# Nanobody substitutions at the interface with ORF 64b

Target, ORF 64b: MPKISVRAARVNAGFSQDEAAKKLGISRFTLQRYESDPKQIRQGMLEKMRLVYNMDHDNLFFKI

Starting nanobody (numbered sequentially along the chain): QVQLVESGGGLVQPGGSLRLSCAASGFTFSRAAMYWVRQAPGKGPEWLSHMGFLPGYIKYTDSVKGRFTISRDNAKNTLYLQMNSLKPDDTAVYYCVALLYERDDRYYWGQGTQVTVSS

This is the structural model for those sequences.
Amino acid sequence: MPKISVRAARVNAGFSQDEAAKKLGISRFTLQRYESDPKQIRQGMLEKMRLVYNMDHDNLFFKI
Amino acid sequence: QVQLVESGGGLVQPGGSLRLSCAASGFTFSRAAMYWVRQAPGKGPEWLSHMGFLPGYIKYTDSVKGRFTISRDNAKNTLYLQMNSLKPDDTAVYYCVALLYERDDRYYWGQGTQVTVSS
Repeated sequence: MPKISVRAARVNAGFSQDEAAKKLGISRFTLQRYESDPKQIRQGMLEKMRLVYNMDHDNLFFKI
Repeated sequence: QVQLVESGGGLVQPGGSLRLSCAASGFTFSRAAMYWVRQAPGKGPEWLSHMGFLPGYIKYTDSVKGRFTISRDNAKNTLYLQMNSLKPDDTAVYYCVALLYERDDRYYWGQGTQVTVSS
């Protein structure tokens, strides 16, 4: 299964950090921290990111 | 330095077709999200289409769906917009826009190319 970084998944989905943060219900600062250190992202937020970034289309998974 | 240069605009009759090109340089094109945006006189920008860098990540606004096709050629660092069944309402300046992996603090815009659909 192909794996993609959290940052790359957002860019591929076509969202700036501001746009993605708004859709995820977090601050831009929190998203920047998550993209820099994905290990701190809880499973519920990872699942929300997958939905917002439309990752089920190609069965993409995050590289953590 | 990031550059996006659109070409292929012009005057075309209703029902006609045009293919726009956008030559990109100064960034990793194969990792960028790409867009076509148009702006008609006296109106705000309309984001027409988005294309991610992975297969299957393509979206269109309803006003162009079925008539316009976005595509890219990563070997040539070029984005395309095939426009079919053109209408007078499609008259606008068309911009190539990029969201870069390397620097995603803003969208990068080309200078635009004019498309005029008139009898």

All structures and binding outcomes here are predictions, with no experimental measurement behind them.

## The CDR3 loop

Step 1 was Tyr101→Leu in the binder's CDR3. The tyrosine had rested against target Arg7 and Ala8, its backbone hydrogen-bonded to Arg7. Predicted binding was stronger, and the variant became the working design. Leucine kept those contacts, while binder Arg103 gained a backbone hydrogen bond to Arg7 and binder Asp104 left target Gln17. A smaller aliphatic side chain may have let the loop settle more easily against this helix.

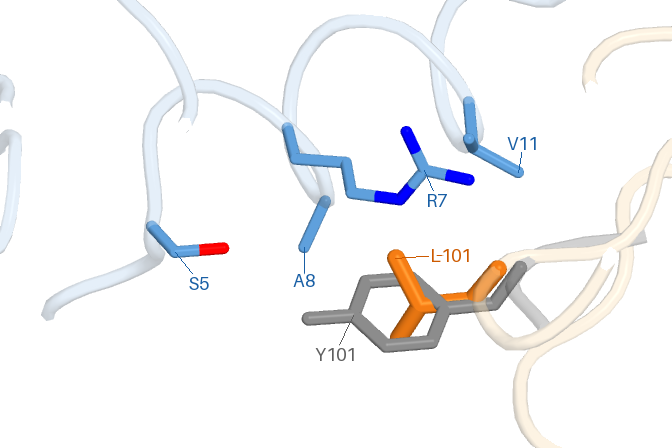
Tyr101→Leu near target Arg7, Ala8 and Val11, with the old side chain in gray, the new one in orange and target residues in blue. Throughout, dashed lines are the polar contacts of just the one model drawn; some don't hold up in repeat predictions, and the text doesn't count them.

Step 2, Tyr107→Lys, replaced a residue that lay against target Ser16 and hydrogen-bonded to Glu19. Computed binding was essentially unchanged, so tyrosine stayed. The lysine formed a salt bridge with Glu19, and binder Asp104 paired with target Arg10 but also approached the like-charged Glu35. Binder Asp105 lost its salt bridge to target Arg28. Gains and losses plausibly cancelled.

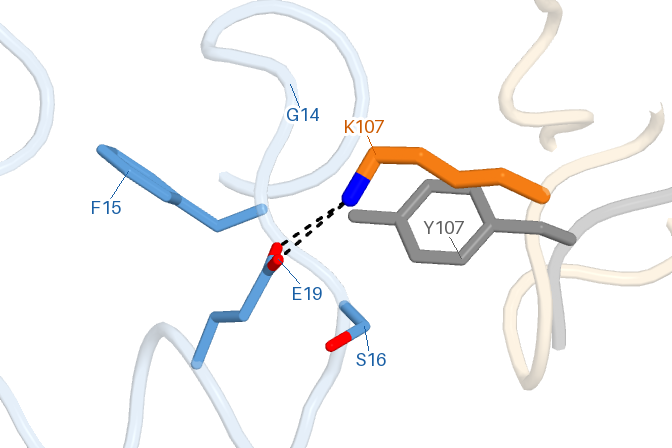
Tyr107→Lys with target Gly14, Phe15, Ser16 and Glu19.

In step 3, Leu100→Ile altered a side chain that only grazed target Arg7 and Val11. The variant ranked lower and was set aside. Isoleucine brushed Arg7 alone, and the bridge from binder Asp105 to target Arg28 disappeared. That bridge had also gone in step 2 at no net cost, so an effect of β-branching on loop shape may have contributed.

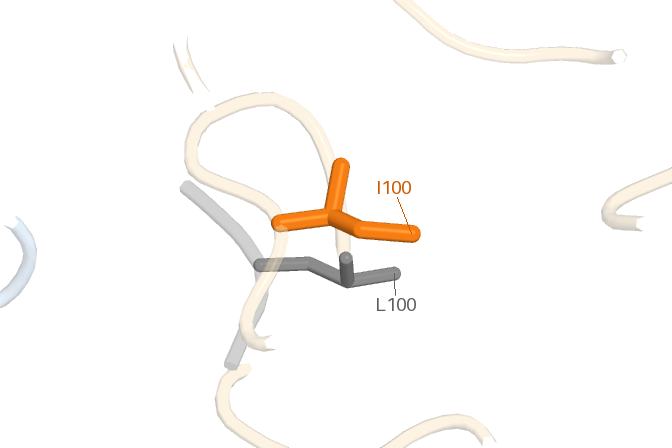
Leu100→Ile, with no target residue near enough to be drawn.

Step 4 combined Pro55→Gly/Leu101→Tyr/Glu102→Asp. Pro55, in CDR2, had lightly touched target Asp58, Leu101 had contacted target Arg7 and Ala8, and Glu102 had no lasting partner. Computed binding went down sharply, and none of these was kept. Tyr101 also reached target Val11 and Asp102 skimmed Arg7, but Gly55 made no stable contact and binder Tyr57 shifted from target Leu60 to Ala13. Reversing step 1 probably cost something, and glycine may have loosened CDR2.

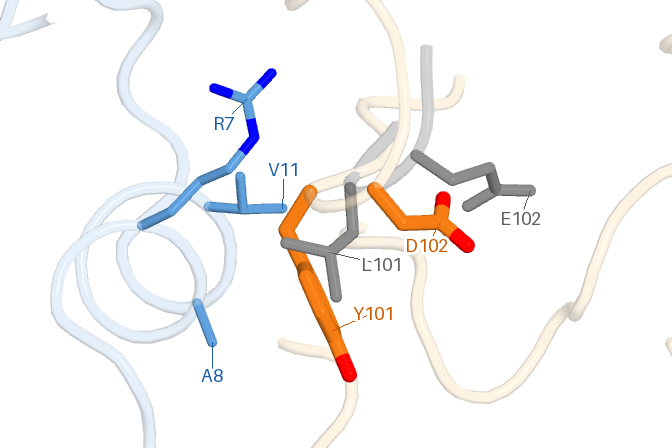
Leu101→Tyr/Glu102→Asp with target Arg7, Ala8 and Val11.

Step 5 introduced Asp105→Thr. The aspartate had formed salt bridges with target Arg10 and Arg28, lain against Ser16 and Gln17, and hydrogen-bonded to the Gln17 backbone. The modelled interaction got weaker, and aspartate was retained. Threonine found no lasting partner, while binder Ala33 and Phe53 lost target Val11 and Ile4, respectively. A neutral side chain presumably could not hold the loop against these arginines.

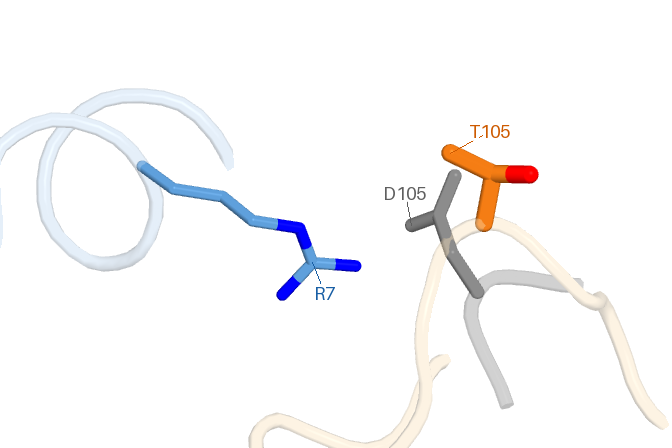
Asp105→Thr with target Arg7, the old binder laid onto the new pose.

## The edge of CDR2 and positions across the loops

Step 6 was Lys59→Arg, at a CDR2 position without a persistent target contact. The variant ranked about level with the working design and was not adopted. Arginine made only glancing contact with target Phe15, so exchanging one positive side chain for another apparently added little in this setting.

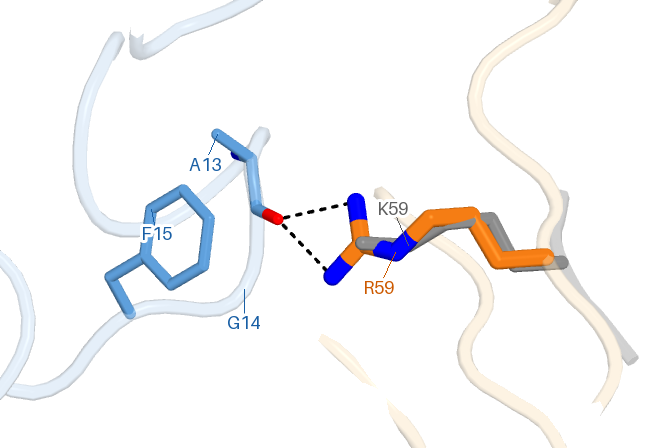
Lys59→Arg with target Ala13, Gly14 and Phe15.

Step 7 made Phe53→Leu/Arg103→Trp/Asp105→Thr. Phe53 had covered target Ile4, Ala8, Val11 and Asn12, the Arg103 backbone had bonded to target Arg7, and Asp105 had paired with target Arg10 and Arg28. Predicted binding was far weaker, and the set was discarded. No reliable pose emerged, leaving no new contacts to interpret. Thr105 had already been unfavorable alone, and losing the aromatic ring may have compounded its effect.

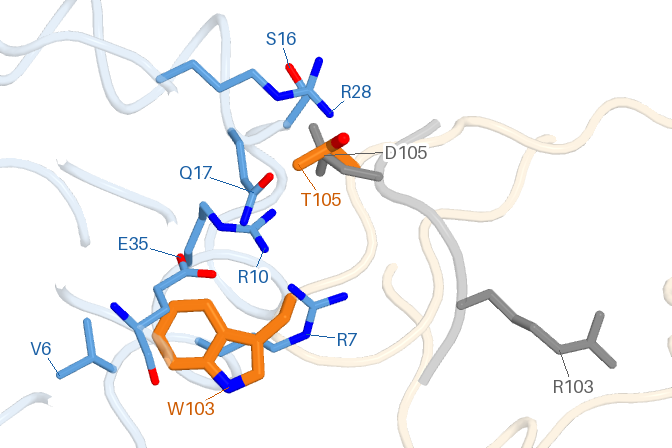
Arg103→Trp/Asp105→Thr laid onto the earlier design's pose, with target residues including Arg7, Arg10, Gln17 and Arg28.

In step 8, Arg31→Gly/Leu100→Val/Tyr107→Leu spanned CDR1 and CDR3. Arg31 had skimmed target Ala8 and Val11, Leu100 had skimmed Arg7 and Val11, and Tyr107 had engaged Ser16 and Glu19. The variant ranked much lower and was dropped. Its placement on the target was too uncertain to assign contacts. Leucine cannot hydrogen-bond to Glu19 through its side chain, and valine is β-branched like the isoleucine of step 3, but neither effect was isolated.

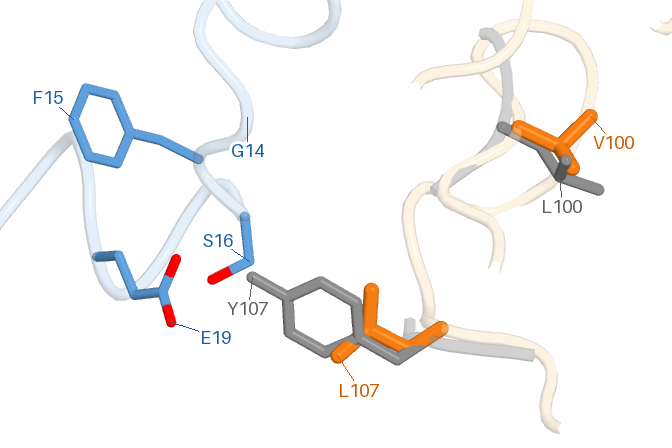
Leu100→Val/Tyr107→Leu laid onto the earlier design's pose, with target Gly14, Phe15, Ser16 and Glu19.

Step 9, Leu99→Ile, changed a CDR3 residue nestled against target Val11, Gly14, Phe15 and Ser16. Computed binding fell steeply, so leucine remained. Isoleucine kept only Val11, while binder Tyr35 lost target Gly14 and binder Phe53 lost target Ile4. Because these side chains are isomers, shape was the likely cause: branching next to the backbone seemed a poor fit for this turn in the target.

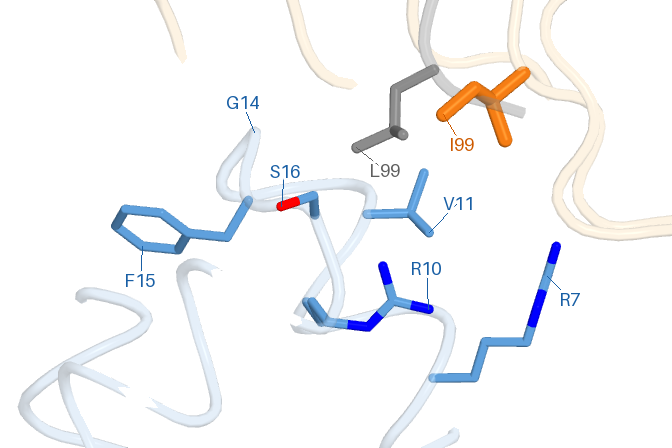
Leu99→Ile with target Arg7, Arg10, Val11, Gly14, Phe15 and Ser16.

## Around target Asn12 and Asp58

Step 10 combined Leu54→Trp/Lys59→Arg/Tyr107→Lys. Leu54 had lain against target Asn12 and Leu60, Lys59 had been unengaged, and Tyr107 had contacted target Ser16 and Glu19. Computed binding went up, and all three substitutions entered the working design. Trp54 kept a backbone hydrogen bond to Asn12 and spread across target Pro2, Ile4 and Leu60. Arg59 formed a salt bridge with target Asp58 and bonded to the target Asn54 backbone, while Lys107 paired with Glu19 and bonded to the Gly14 backbone.

Arg59 and Lys107 had each made little difference alone, which suggested a role for the large indole on this hydrophobic patch. Trp54 was not tested separately, however, and the new contacts of Arg59 hinted that the substitutions acted together.

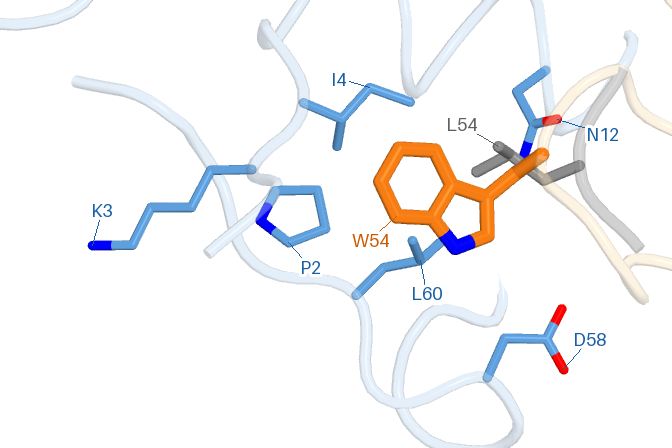
Leu54→Trp with target Pro2, Lys3, Ile4, Asn12, Asp58 and Leu60.

Step 11 was Gly56→Met/Tyr57→Arg in CDR2. Gly56 had just reached target Asp58, and Tyr57 had lain across target Asn12, Ala13, Asp58 and Leu60 while bonding to the backbone of target Tyr53. Predicted binding was weaker, and the pair was not carried forward. Met56 had no lasting contact. Arg57 bonded to the backbone of target Tyr53 and Asn54 and paired with Asp58, while binder Arg59 lost its bonds to Asn54 and Asp58. The new arginine seemingly took over existing partners at the expense of the ring's packing.

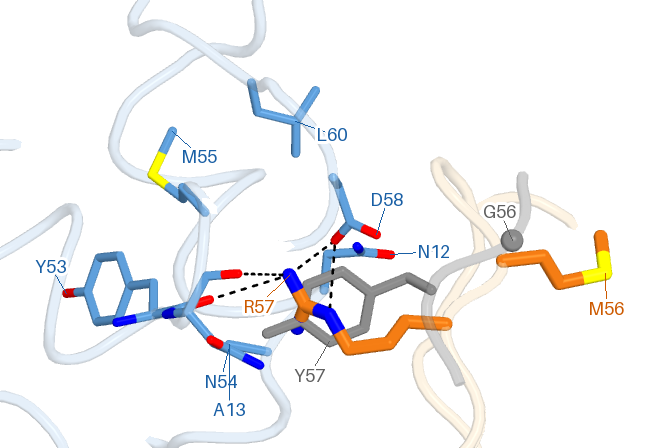
Gly56→Met/Tyr57→Arg with target residues including Asn12, Tyr53, Asn54, Asp58 and Leu60.

In step 12, binder Phe53→Tyr added a hydroxyl to the ring that sat on target Ile4, Ala8, Val11 and Asn12. The modelled interaction got much weaker, and phenylalanine was kept. Tyrosine gained a hydrogen bond to the Ala8 backbone but no longer packed against Ile4. The hydroxyl probably crowded a snug, largely nonpolar site, at a cost the new bond could not repay.

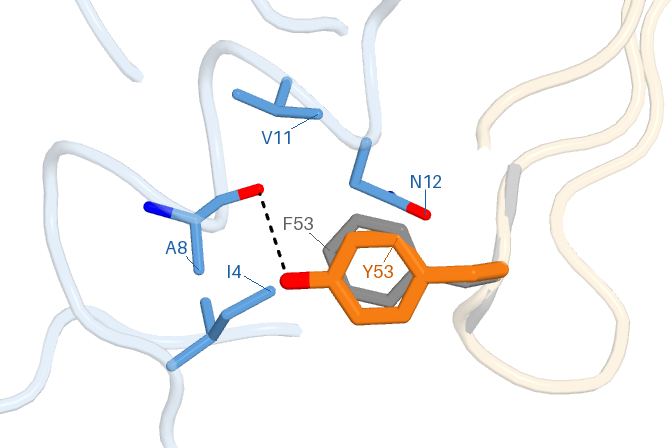
Binder Phe53→Tyr with target Ile4, Ala8, Val11 and Asn12.

Step 13, Arg59→Met, replaced the residue bonded to target Asp58 and the target Asn54 backbone. This variant ranked lower, leaving arginine in place. Methionine merely leaned on Asn54, and binder Tyr57 lost target Asp58 and Leu60. With Trp54 and Lys107 present, position 59 appeared to benefit from charge and hydrogen-bond donors, which a long nonpolar chain could not supply.

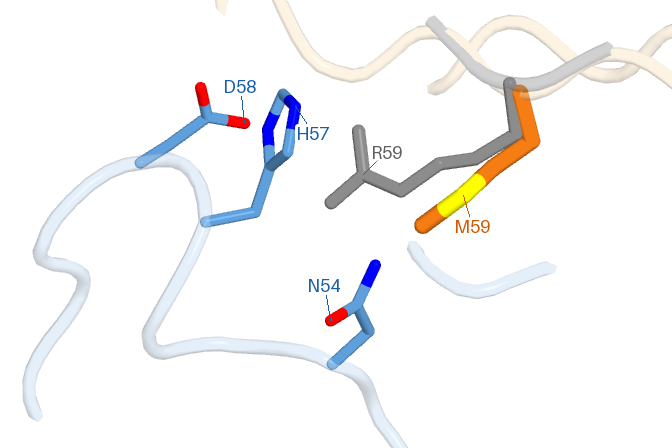
Arg59→Met with target Asn54, His57 and Asp58.

Step 14 made Gly52→Asn/Leu101→Ala. Gly52 had lightly touched target Asn12, while Leu101 had rested on target Ala8 and Val11 with its backbone bonded to Arg7. Computed binding dropped a long way, and both substitutions were discarded. Asn52 contacted Asn12 and bonded to target Asp58, but binder His50 lost its hydrogen bond to the Asn12 backbone. Ala101 only brushed Arg7 and Val11. Crowding at position 52 and lost packing at 101 could both have contributed.

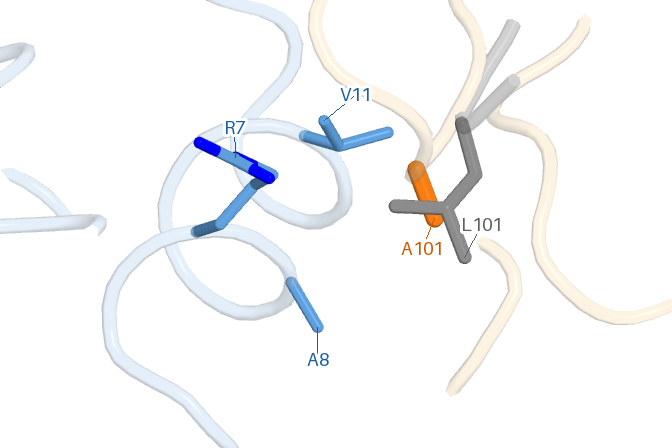
Leu101→Ala with target Arg7, Ala8 and Val11.

## CDR1 and the CDR2 turn

Step 15 introduced Phe29→Leu/Tyr35→Met in CDR1. Phe29 had no persistent target contact, whereas Tyr35 had lain against target Gly14 and bonded to its backbone. The pair ranked higher and joined the working design. Leu29 remained away from the target, and Met35 only grazed Gly14. The contacts did not explain the gain, which may have reflected packing within the nanobody and could not be assigned to either substitution.

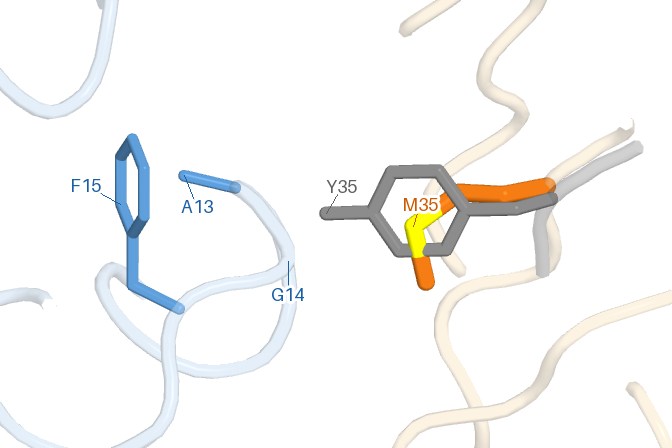
Tyr35→Met with target Ala13, Gly14 and Phe15.

Step 16 was Gly52→Ser, at the position in faint contact with target Asn12. Predicted binding weakened greatly, so glycine stayed. Serine pressed against Asn12, while binder Phe53 lost target Ile4 and binder Arg59 lost its bond to target Asn54. Together with step 14, this suggested that even a small side chain here displaced CDR2.

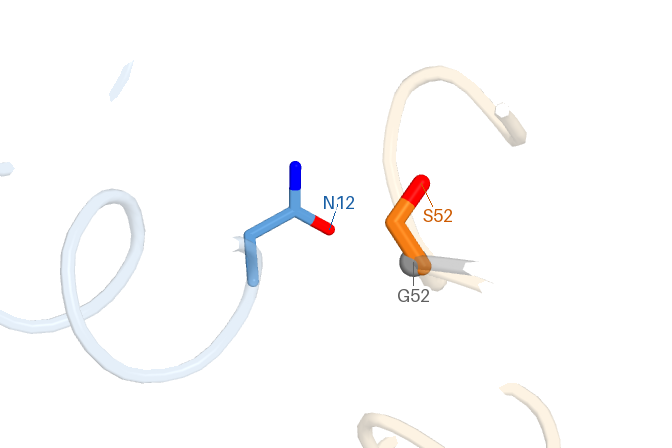
Gly52→Ser with target Asn12.

In step 17, Gly56→Thr/Tyr57→Phe changed a glycine bordering target Asp58 and a tyrosine that contacted target Asn12, Ala13, Asp58 and the Tyr53 backbone. The variant ranked far lower and was not adopted. Thr56 had no stable partner, and Phe57 kept only Asn12. Binder Pro55 gained contacts with target Asn12, Asp58 and Leu60, as it had in step 11, while binder Phe53 lost target Ile4 and Ala8. Either the missing hydroxyl or the loss of glycine's backbone freedom could have rearranged the loop.

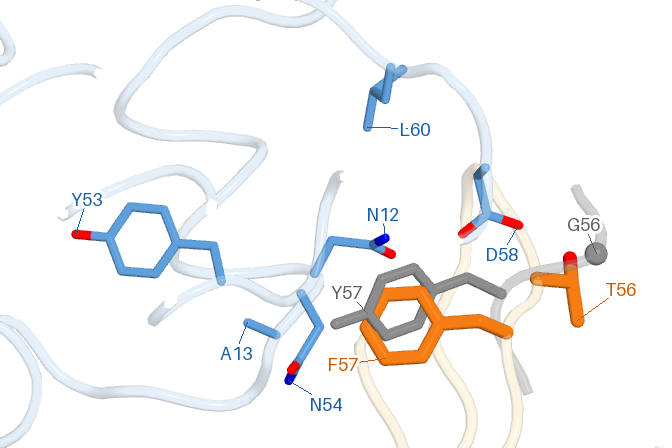
Gly56→Thr/Tyr57→Phe with target residues including Asn12, Ala13, Tyr53 and Asp58.

Step 18, Phe53→Gly, removed the binder ring covering target Ile4, Ala8, Val11 and Asn12. Computed binding went down heavily, and the working design was unchanged. Only the backbone hydrogen bond to Asn12 survived at this position, and binder Tyr57 lost target Asp58. The ring's nonpolar packing was probably a mainstay of the interface.

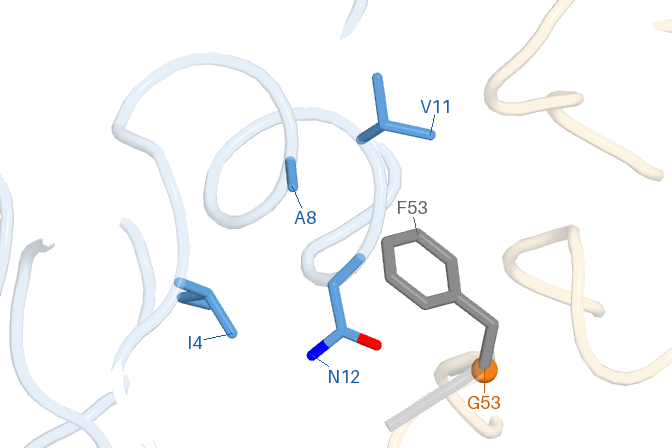
Phe53→Gly with target Ile4, Ala8, Val11 and Asn12.

## The complete interface

The best design was that of step 15, carrying Phe29→Leu/Tyr35→Met/Leu54→Trp/Lys59→Arg/Tyr101→Leu/Tyr107→Lys. It ranked far above the starting nanobody, and its interface was predicted with confidence.

Final nanobody: QVQLVESGGGLVQPGGSLRLSCAASGFTLSRAAMMWVRQAPGKGPEWLSHMGFWPGYIRYTDSVKGRFTISRDNAKNTLYLQMNSLKPDDTAVYYCVALLLERDDRKYWGQGTQVTVSS

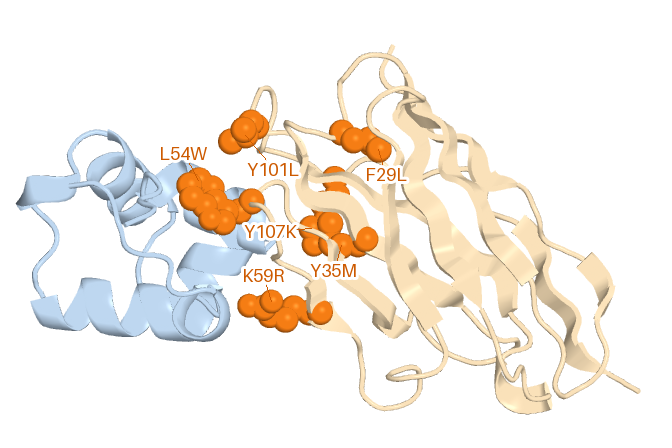
The final complex, with the target in pale blue, the binder in pale orange and side chains that differ from the start as orange spheres.

The predictions favored closely fitted nonpolar side chains at the center of the site. These were binder Phe53 on target Ile4, Ala8, Val11 and Asn12, binder Leu99 on target Val11, Gly14 and Phe15, and binder Leu101 on target Ala8 and Val11. Binder Trp54, favored as part of a combination, extended this cover to target Pro2, Ile4 and Leu60. Binder His50 and the backbone at positions 53 and 54 hydrogen-bonded to target Asn12, and binder Tyr57 reached the backbone of target Tyr53.

Around this center, the favored design offered complementary charges: binder Arg59 to target Asp58, binder Lys107 to target Glu19, and binder Asp104 to target Arg7 and Arg10, although Asp104 remained close to target Glu35. Aspartate was also preferred to threonine at binder position 105, though it was not among the final model's main contacts.

The predictions argued against a side chain at binder position 52, β-branching at 99 or 100, hydroxylating or removing the ring at 53, and replacing Arg59 with methionine. They also disfavored replacing binder Gly56 and Tyr57, which were only tested together. A new hydrogen bond or salt bridge generally did not improve predicted binding when existing packing was lost in exchange.